Our target was a thioredoxin-like fold domain-containing protein from an unclassified Candidatus Bathyarchaeota.

Target sequence: MIKIEYFHNPVCPYCPAAKRLLTKVIEGLNDIKLIDVNTYTEEGITRGTSLNLMAVPAIAINGVVKLTGWPFEAEDLLAYIDEAREK
Starting nanobody: QVQLQESGGGLVQAGGSLRLSCAASGTIASFNSMGWYRQAPGKERELVASILSNGIAVYADSVKGRFTISRDNAKNTVYLQMNSLKPEDTAVYYCAVSRRLYIRKPSDVDYWGQGTQVTVSS

Backbone model:
């Protein structure tokens, strides 16, 4: 089970596009646990700070930030998921 | 054991079109990606296009806008529609399948087809 944390907030202009790409990439994958982390909540800020997050949208996989800032490429997400499956 | 049956190669004039097919059989339920590589004489085998079961496709820059990859999951078959062909597209085209989601390097491929020749004349 691969944990993917998707970091976003309500005023992030690129976050809807990042979410659409992430959702498309993981469609049909049975080993993904997707967690939305809203950085406009106390819990989300705390989680982002603990990972030294500097921007949204951002993606962490198994507790490690892999992508920050838009744009993301589908290829990068797929490669990071492959890497996590190999561990 | 996986078997790959390619078809559709041949000789075509520049500007023409070809459609490649590759049917996969055997223990293929676990494969995530299917695709096409090509190898011209004296060059390394390179990715042309790959496609996931959910329809996400990746293309080499040299073929974007000209080639379209598609997949029929029920038949375990991948297709490559090649339009606006150029002499530079001349190569042996290999069907490829992998358990990986992203196949860029030849080492990412689990099984190869035998290859089909595509020749584009000027």
């Amino acid at each position: 089970m691969i944990k993917i944390e998707y970091f976003h907030n309500p005023v992030c202009p690129y976050c809807p596009a990042a979410k659409r790409l992430l959702t498309k990439v993981i469609e049909g994958l049975n080993d993904i646990k997707l967690i939305d982390v809203n950085t406009y909540t106390e819990e989300g800020i705390t989680r982002g700070t603990s990972l030294n997050l500097m921007a949204v949208p951002a993606i962490a996989i198994n507790g490690v930030v892999k992508l920050t800032g838009w744009p993301f490429e589908a290829e990068d997400l797929l490669a990071y998921i492959d890497e996590a499956r190999e561990k | 054991q996986v078997q790959l049956q390619e078809s559709g190669g041949g000789l075509v004039q520049a500007g023409g079109s070809l459609r490649l097919s590759c049917a996969a059989s055997g223990t293929i339920a676990s494969f995530n990606s299917m695709g096409w590589y090509r190898q011209a004489p004296g060059k390394e085998r390179e990715l042309v296009a790959s496609i996931l079961s959910n329809g996400i496709a990746v293309y080499a820059d040299s073929v974007k806008g000209r080639f379209t990859i598609s997949r029929d999951n029920a038949k375990n078959t991948v297709y490559l529609q090649m339009n606006s062909l150029k002499p530079e597209d001349t190569a042996v085209y290999y069907c490829a399948v992998s358990r990986r989601l992203y196949i860029r390097k030849p080492s990412d491929v689990d099984y190869w087809g035998q290859g089909t020749q595509v020749t584009v004349s000027s």

Everything that follows is computed, not measured: a model predicted the structures, and its scores of those predicted interfaces supplied the verdicts on binding.

The first variant was I56->L/R100->K, counting residues straight along each chain. In the binder's second CDR loop, I56 packed on the target's K24 and V25. In the third, R100 packed on the target's D82 and formed a salt bridge with its E86. Binding to the target after I56->L/R100->K: unchanged, tentatively, so the template stayed as it was. L56 kept both contacts and added the target's A74 and L78, while K100 kept the salt bridge. Lysine carries the same positive charge as arginine, which probably explains why that swap was tolerated.

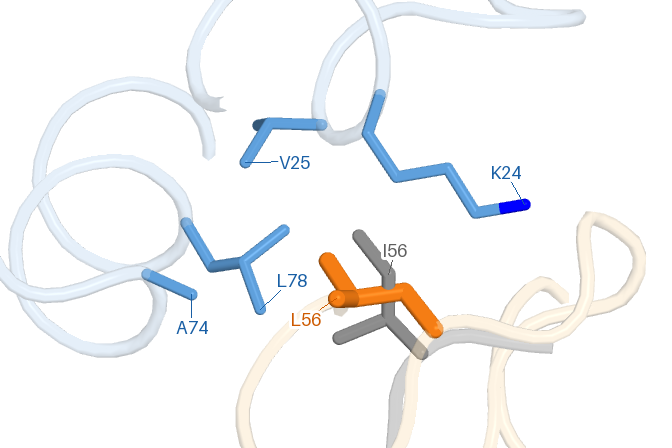
Close-up of I56->L near target residues K24, V25, A74 and L78, with the old side chain gray, the new one orange and the target blue. Here and below, any dashes link polar atoms that lie close in one sampled model; only those that persist from model to model count as bonds in the text.

Next came N54->S/Y102->W. The side chain of N54 hydrogen-bonded to the backbone of the target's E27. Y102 packed on the target's E75, L78 and A79, and its own backbone hydrogen-bonded to D82. As far as binding the target goes, N54->S/Y102->W was predicted to be strongly detrimental, and we kept the template. The model could not place either new residue reliably. Tryptophan's extra bulk may have been a problem, but serine came along with it, so the blame can't be assigned.

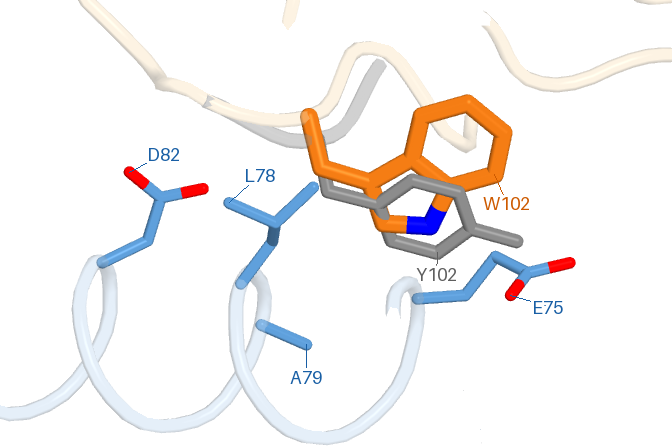
Close-up of Y102->W, with target residues E75, L78, A79 and D82.

Then we had V58->T/R100->N. V58, in the second loop, packed on the target's E75; R100 still held D82 and E86. V58->T/R100->N was expected to weaken binding, and by a wide margin, so it was dropped. Neither new side chain had a trustworthy position. Asparagine has no charge to offer E86, which is a likely part of the loss, though threonine changed at the same time.

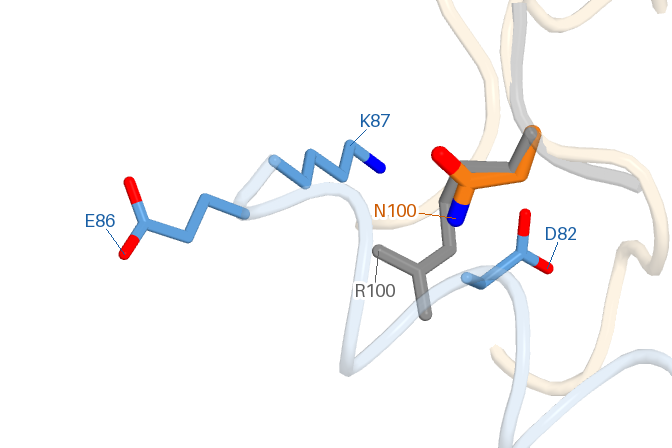
Close-up of R100->N, with target residues D82, E86 and K87.

The following variant was A57->P/Y102->F. A57 had no steady contact with the target, while Y102 sat against E75, L78 and A79. A57->P/Y102->F was likely a setback, by the model's estimate a clear one, and the template stood. F102 kept E75, L78 and the backbone hydrogen bond to D82 but lost A79. P57 still touched nothing steadily. Proline is rigid and may have disturbed the loop, but the contacts can't separate that from the tyrosine change.

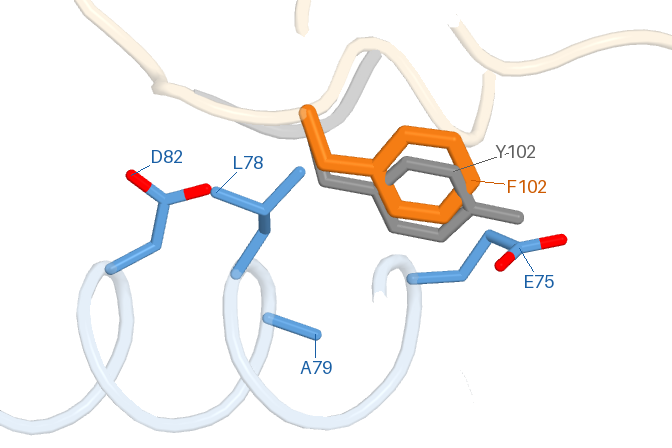
Close-up of Y102->F, with target residues E75, L78, A79 and D82.

V58->I/Y102->L worked on the same two stretches: V58 against the target's E75, and Y102 against E75, L78 and A79. We scored the V58->I/Y102->L variant; predicted verdict, beneficial. Both changes went into the template. I58 still packed on E75. L102 kept E75, A79 and the backbone bond to D82, but gave up L78. So the contact list doesn't explain the gain, and we can't say which change earned it.

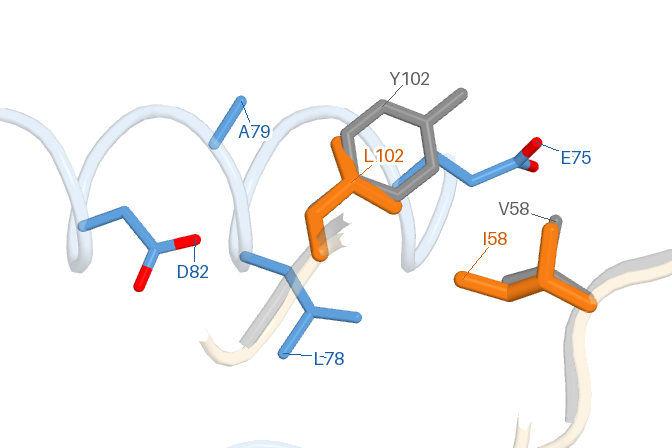
Close-up of Y102->L and V58->I, with target residues E75, L78, A79 and D82.

From there we looked at I58->R/L101->F. I58 packed on E75. L101, in the middle of the third loop, packed on the target's L29, L78, I81, D82 and R85, with a backbone hydrogen bond to D82. Predicted binding to the target after I58->R/L101->F: sharply reduced, tentatively. The template was unchanged. Neither residue could be placed with confidence. On charge alone, arginine should have suited the acidic E75, so the contacts leave this one unexplained.

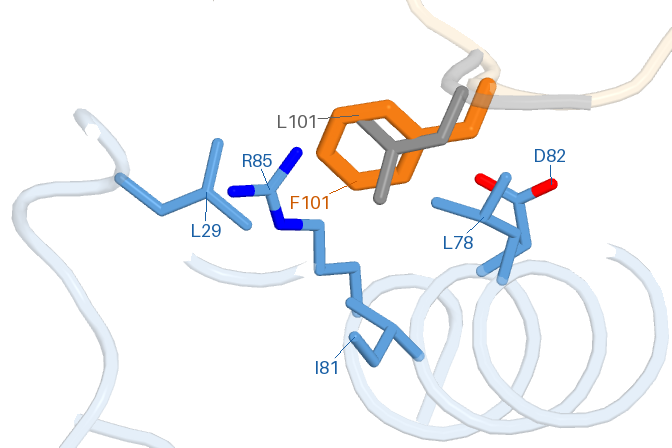
Close-up of L101->F, with target residues L29, L78, I81, D82 and R85.

The next pair was L101->V/R104->F. L101 had the broad set of contacts just described, and R104, further along the third loop, only grazed the target's E75. As far as binding the target goes, L101->V/R104->F was modelled as heavily detrimental, so neither change was kept. Again there was no dependable placement for either. Valine is smaller than leucine and may have covered less of that greasy surface, but R104 lost its charge in the same variant.

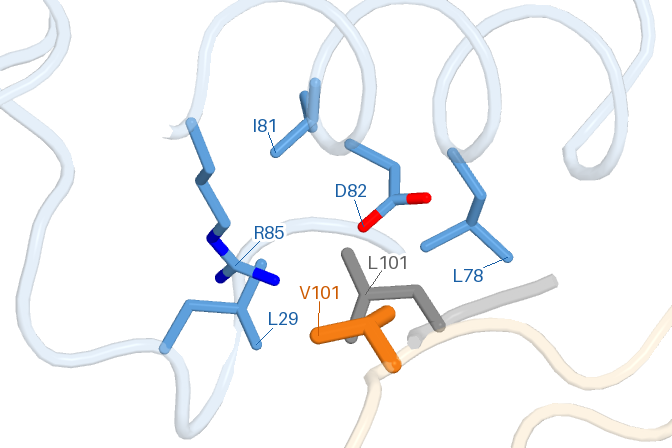
Close-up of L101->V, with target residues L29, L78, I81, D82 and R85.

L101->W/L102->K changed two neighbours at once: L101, and L102 with its contacts to the target's E75 and A79. L101->W/L102->K was expected to weaken binding severely, and we went back to the template. Both positions became uncertain in the model. Tryptophan is much larger than leucine, and that may have mattered, though the lysine beside it was never tested separately.

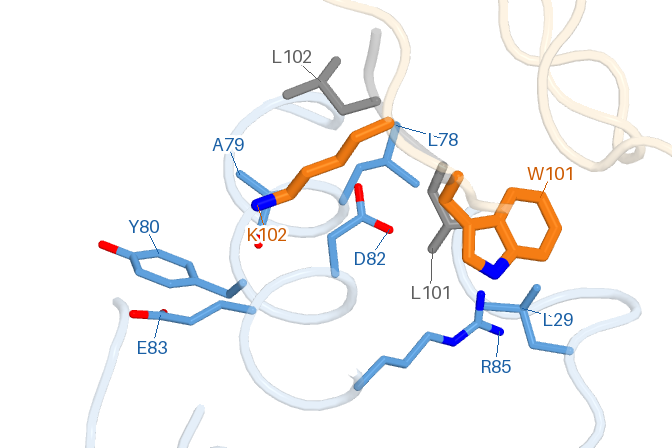
L101->W and L102->K laid onto the earlier design's pose, with target residues L29, L78, A79, Y80, D82, E83 and R85.

In N54->L/L102->I, the first residue was by now hydrogen-bonding through its side chain to the backbone of the target's K24, V25 and E27. L102 packed on E75 and A79. N54->L/L102->I was likely a setback, a plain one on the computed score, and was set aside. I102 held its old contacts and added L78. L54 merely packed on E27. The likelier culprit is therefore the loss of asparagine's polar group, although the variant doesn't prove it.

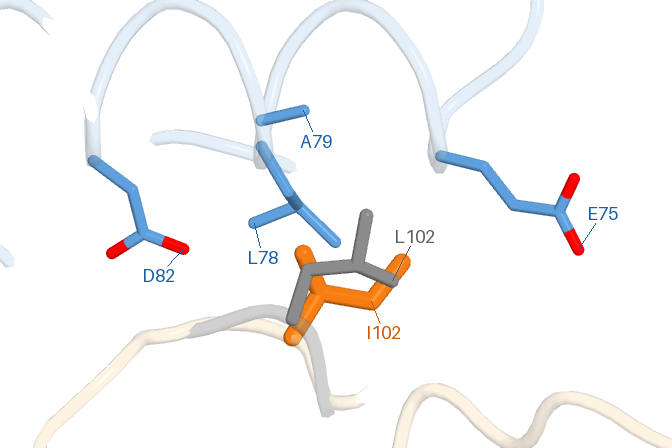
Close-up of L102->I, with target residues E75, L78, A79 and D82.

R99->S/L101->Y came next. R99 brushed the target's R85, and L101 packed on L29, L78, I81, D82 and R85. We scored the R99->S/L101->Y variant; verdict beneficial, as a prediction, and both changes joined the template. Y101 kept most of the packing, added D31 and hydrogen-bonded to it. S99 gained a backbone hydrogen bond to R85. Tyrosine can pack and hydrogen-bond at once, which may have helped, but the serine arrived with it.

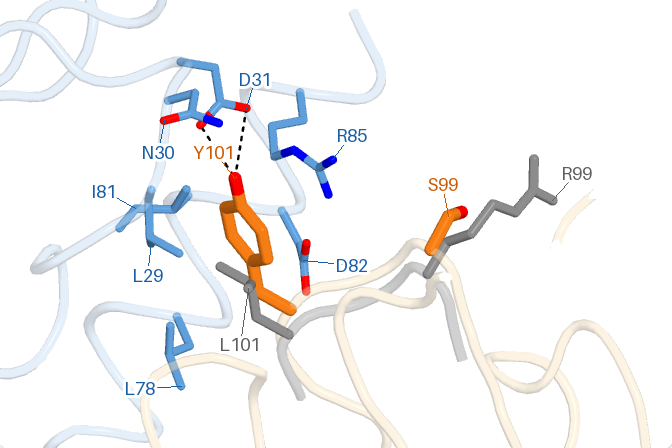
Close-up of L101->Y and R99->S, with target residues L29, N30, D31, L78, I81, D82 and R85.

After that, I56->V/I58->V trimmed two second-loop residues, I56 on the target's K24 and V25, and I58 on E75. Predicted binding to the target after I56->V/I58->V: unchanged, tentatively. The template kept its isoleucines. V56 let go of V25 but stayed on K24, and V58 stayed on E75. Valine is only slightly smaller and just as greasy, which probably explains the small effect.

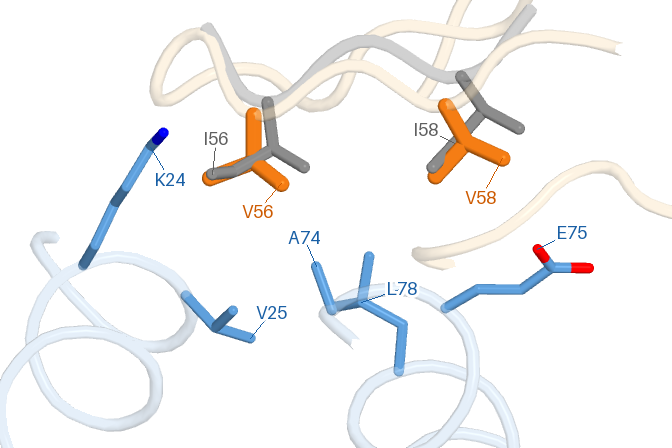
Close-up of I56->V and I58->V, with target residues K24, V25, A74, E75 and L78.

S99->Y/R100->Y replaced the serine whose backbone bonded to the target's R85, and the arginine that now formed salt bridges with both D82 and E86. As far as binding the target goes, S99->Y/R100->Y was predicted to be badly detrimental, and it went no further. Neither tyrosine had a reliable position. Losing a positive charge opposite two acids is a reasonable suspect, with S99->Y as a confounder.

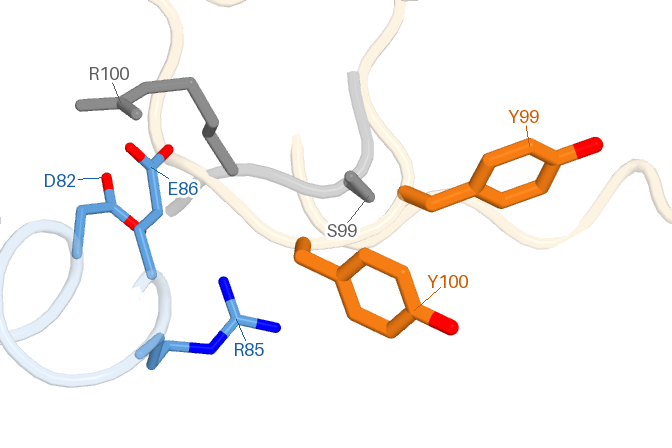
R100->Y and S99->Y laid onto the earlier design's pose, with target residues D82, R85 and E86.

Then a larger set, N32->D/L52->K/N54->I/Y101->F. N32, in the first loop, grazed the target's R85, and L52 packed on L78. N54 bonded to the backbone of V25 and E27, and Y101 packed widely and hydrogen-bonded to D31. N32->D/L52->K/N54->I/Y101->F was expected to weaken binding drastically, and the template held. None of the four could be placed confidently. Two of the changes removed polar groups that had been hydrogen-bonding, a possible cause among several.

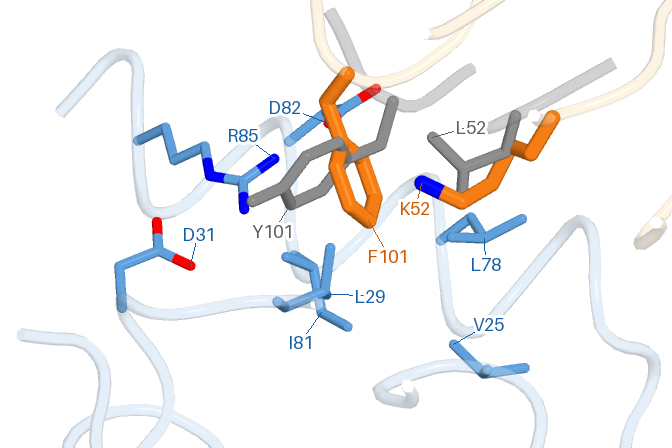
Close-up of Y101->F and L52->K, with target residues V25, L29, D31, L78, I81, D82 and R85.

L52->T/S99->R/Y101->L/L102->R touched L52 on the target's L78, S99 with its backbone bond to R85, Y101 with its bond to D31, and L102 on E75, L78 and A79. L52->T/S99->R/Y101->L/L102->R was likely an improvement, the model said, and all four changes entered the template. R102 kept its packing and formed a salt bridge with E75. T52 still met L78, R99 touched nothing steadily, and L101 lost D31. Elsewhere, I56 reached L78 and N54 regained K24's backbone. The new pairing of opposite charges at E75 may account for some of the gain.

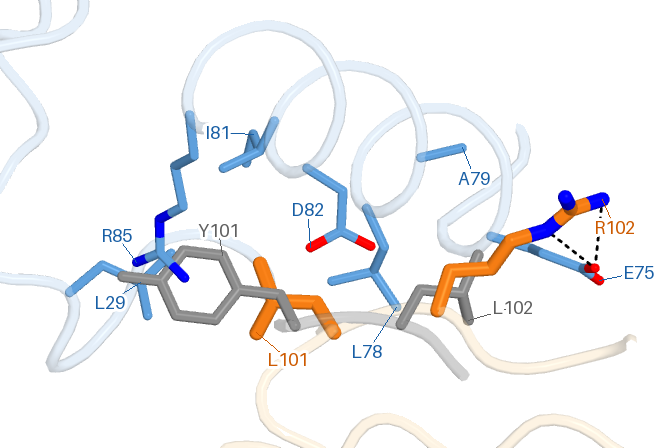
Close-up of Y101->L and L102->R, with target residues L29, E75, L78, A79, I81, D82 and R85.

With T52->S/I58->V/R102->K/R104->W, we disturbed T52 on the target's L78, I58 on E75, and two arginines, R102 and R104, that both formed salt bridges with E75. We scored the T52->S/I58->V/R102->K/R104->W variant; predicted verdict, detrimental by a long way. The template stayed. K102 kept only A79 and the backbone bond to D82, W104 packed on E75 without a charge, and S52 hardly reached L78. N54 also lost its bonds to K24 and E27. Losing both salt bridges to E75 probably hurt, but four changes share the blame.

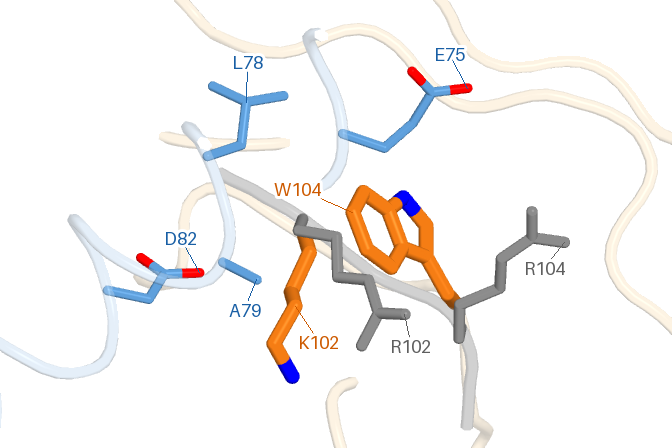
Close-up of R102->K and R104->W, with target residues E75, L78, A79 and D82.

F31->I/I56->V/R102->L/P106->E came next. F31 and P106 had no steady contact; I56 packed on the target's K24, V25 and L78; R102 had its salt bridge to E75. Predicted binding to the target after F31->I/I56->V/R102->L/P106->E: greatly reduced, tentatively, so nothing was adopted. V56 kept only K24. L102 lost the salt bridge, A79 and the backbone bond to D82, while L101 picked up R85. Uncharged leucine can't replace arginine's pairing with E75, a likely contributor.

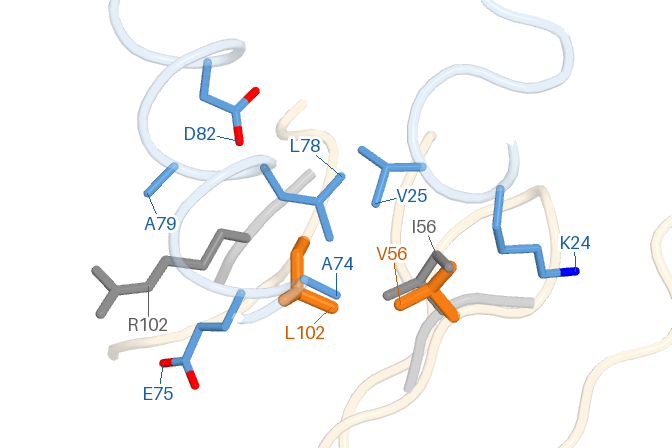
Close-up of R102->L and I56->V, with target residues K24, V25, A74, E75, L78, A79 and D82.

N54->G/R102->N took on the asparagine bonded to the backbone of the target's K24, V25 and E27, together with R102. As far as binding the target goes, N54->G/R102->N was predicted to be detrimental, plainly though not drastically, and was rejected. G54 scarcely touched K24 and E27. N102 hydrogen-bonded to the backbone of E75 but lost its packing and salt bridge. Glycine has no side chain to bond with, and asparagine no charge, so both may have cost something.

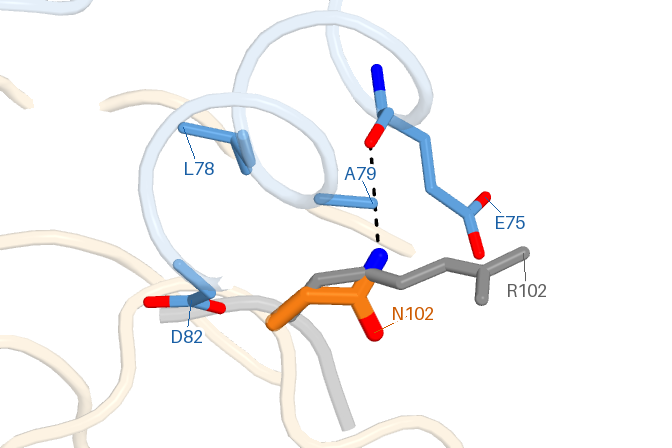
Close-up of R102->N, with target residues E75, L78, A79 and D82.

I56->L/R100->D/R102->Y/R104->Y changed I56 on the target's K24, V25 and L78, R100 on D82 and E86, and the two arginines paired with E75. I56->L/R100->D/R102->Y/R104->Y was expected to weaken binding profoundly, and the template survived intact. No new side chain settled into a believable position. All three positive charges facing acids were gone, and D100 put a negative one there instead, so repulsion is a fair inference.

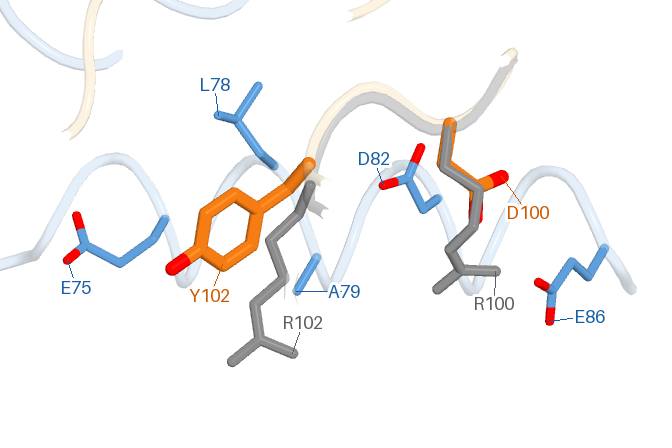
Close-up of R102->Y and R100->D, with target residues E75, L78, A79, D82 and E86.

Finally, S53->G/I56->V/I58->V/R102->L. S53 had no steady contact, while I56, I58 and R102 had the contacts already described. S53->G/I56->V/I58->V/R102->L was likely a setback, a clear one by prediction, and the template was left alone. L102 kept its packing and backbone bond but lost the salt bridge to E75. V56 was down to K24, and V58 still met E75. The missing charge is the most visible loss, though not an isolated one.

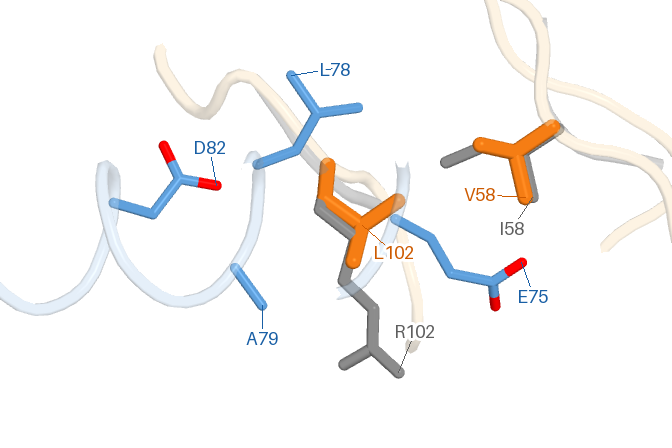
Close-up of R102->L and I58->V, with target residues E75, L78, A79 and D82.

So the best design was the template from L52->T/S99->R/Y101->L/L102->R, predicted to bind far better than the start. Positions 99 and 101 had returned to their original residues, leaving L52->T, V58->I and Y102->R as the net differences.

Final design: QVQLQESGGGLVQAGGSLRLSCAASGTIASFNSMGWYRQAPGKERELVASITSNGIAIYADSVKGRFTISRDNAKNTVYLQMNSLKPEDTAVYYCAVSRRLRIRKPSDVDYWGQGTQVTVSS

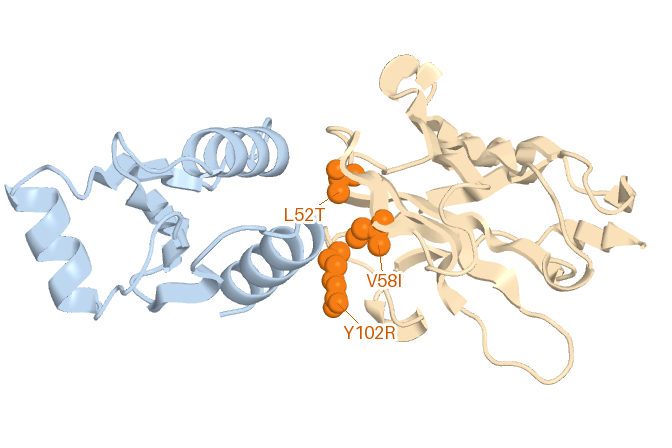
The whole final complex, target pale blue and binder pale orange, with side chains that differ from the start as orange spheres.

What does this target want from a binder? The predictions favor positive charge in the third loop, facing the target's acids. At 100, arginine or lysine suited D82 and E86; asparagine, tyrosine and aspartate all appeared in heavy losses. At 102, arginine did best, packing and pairing with E75, and every variant that replaced it fell back. At 104, keep arginine: phenylalanine, tryptophan and tyrosine each came with large losses.

Between those charges, 101 needs a side chain that packs on L29, L78 and I81. Leucine served well, and tyrosine did too alongside S99, but valine, phenylalanine and tryptophan sat in failing variants.

In the second loop, N54 should stay, for its bonds to the backbone of K24, V25 and E27; serine, leucine, isoleucine and glycine all featured in losses. Position 56 wants a greasy, unbranched-or-branched aliphatic such as isoleucine, leucine or valine. Position 58 accepts isoleucine or valine, while threonine and arginine came with failures. At 52, threonine arrived in a winning set, and lysine and serine in losing ones.

Most of these changes were made in company, so treat the single-residue lessons as leads to test one at a time.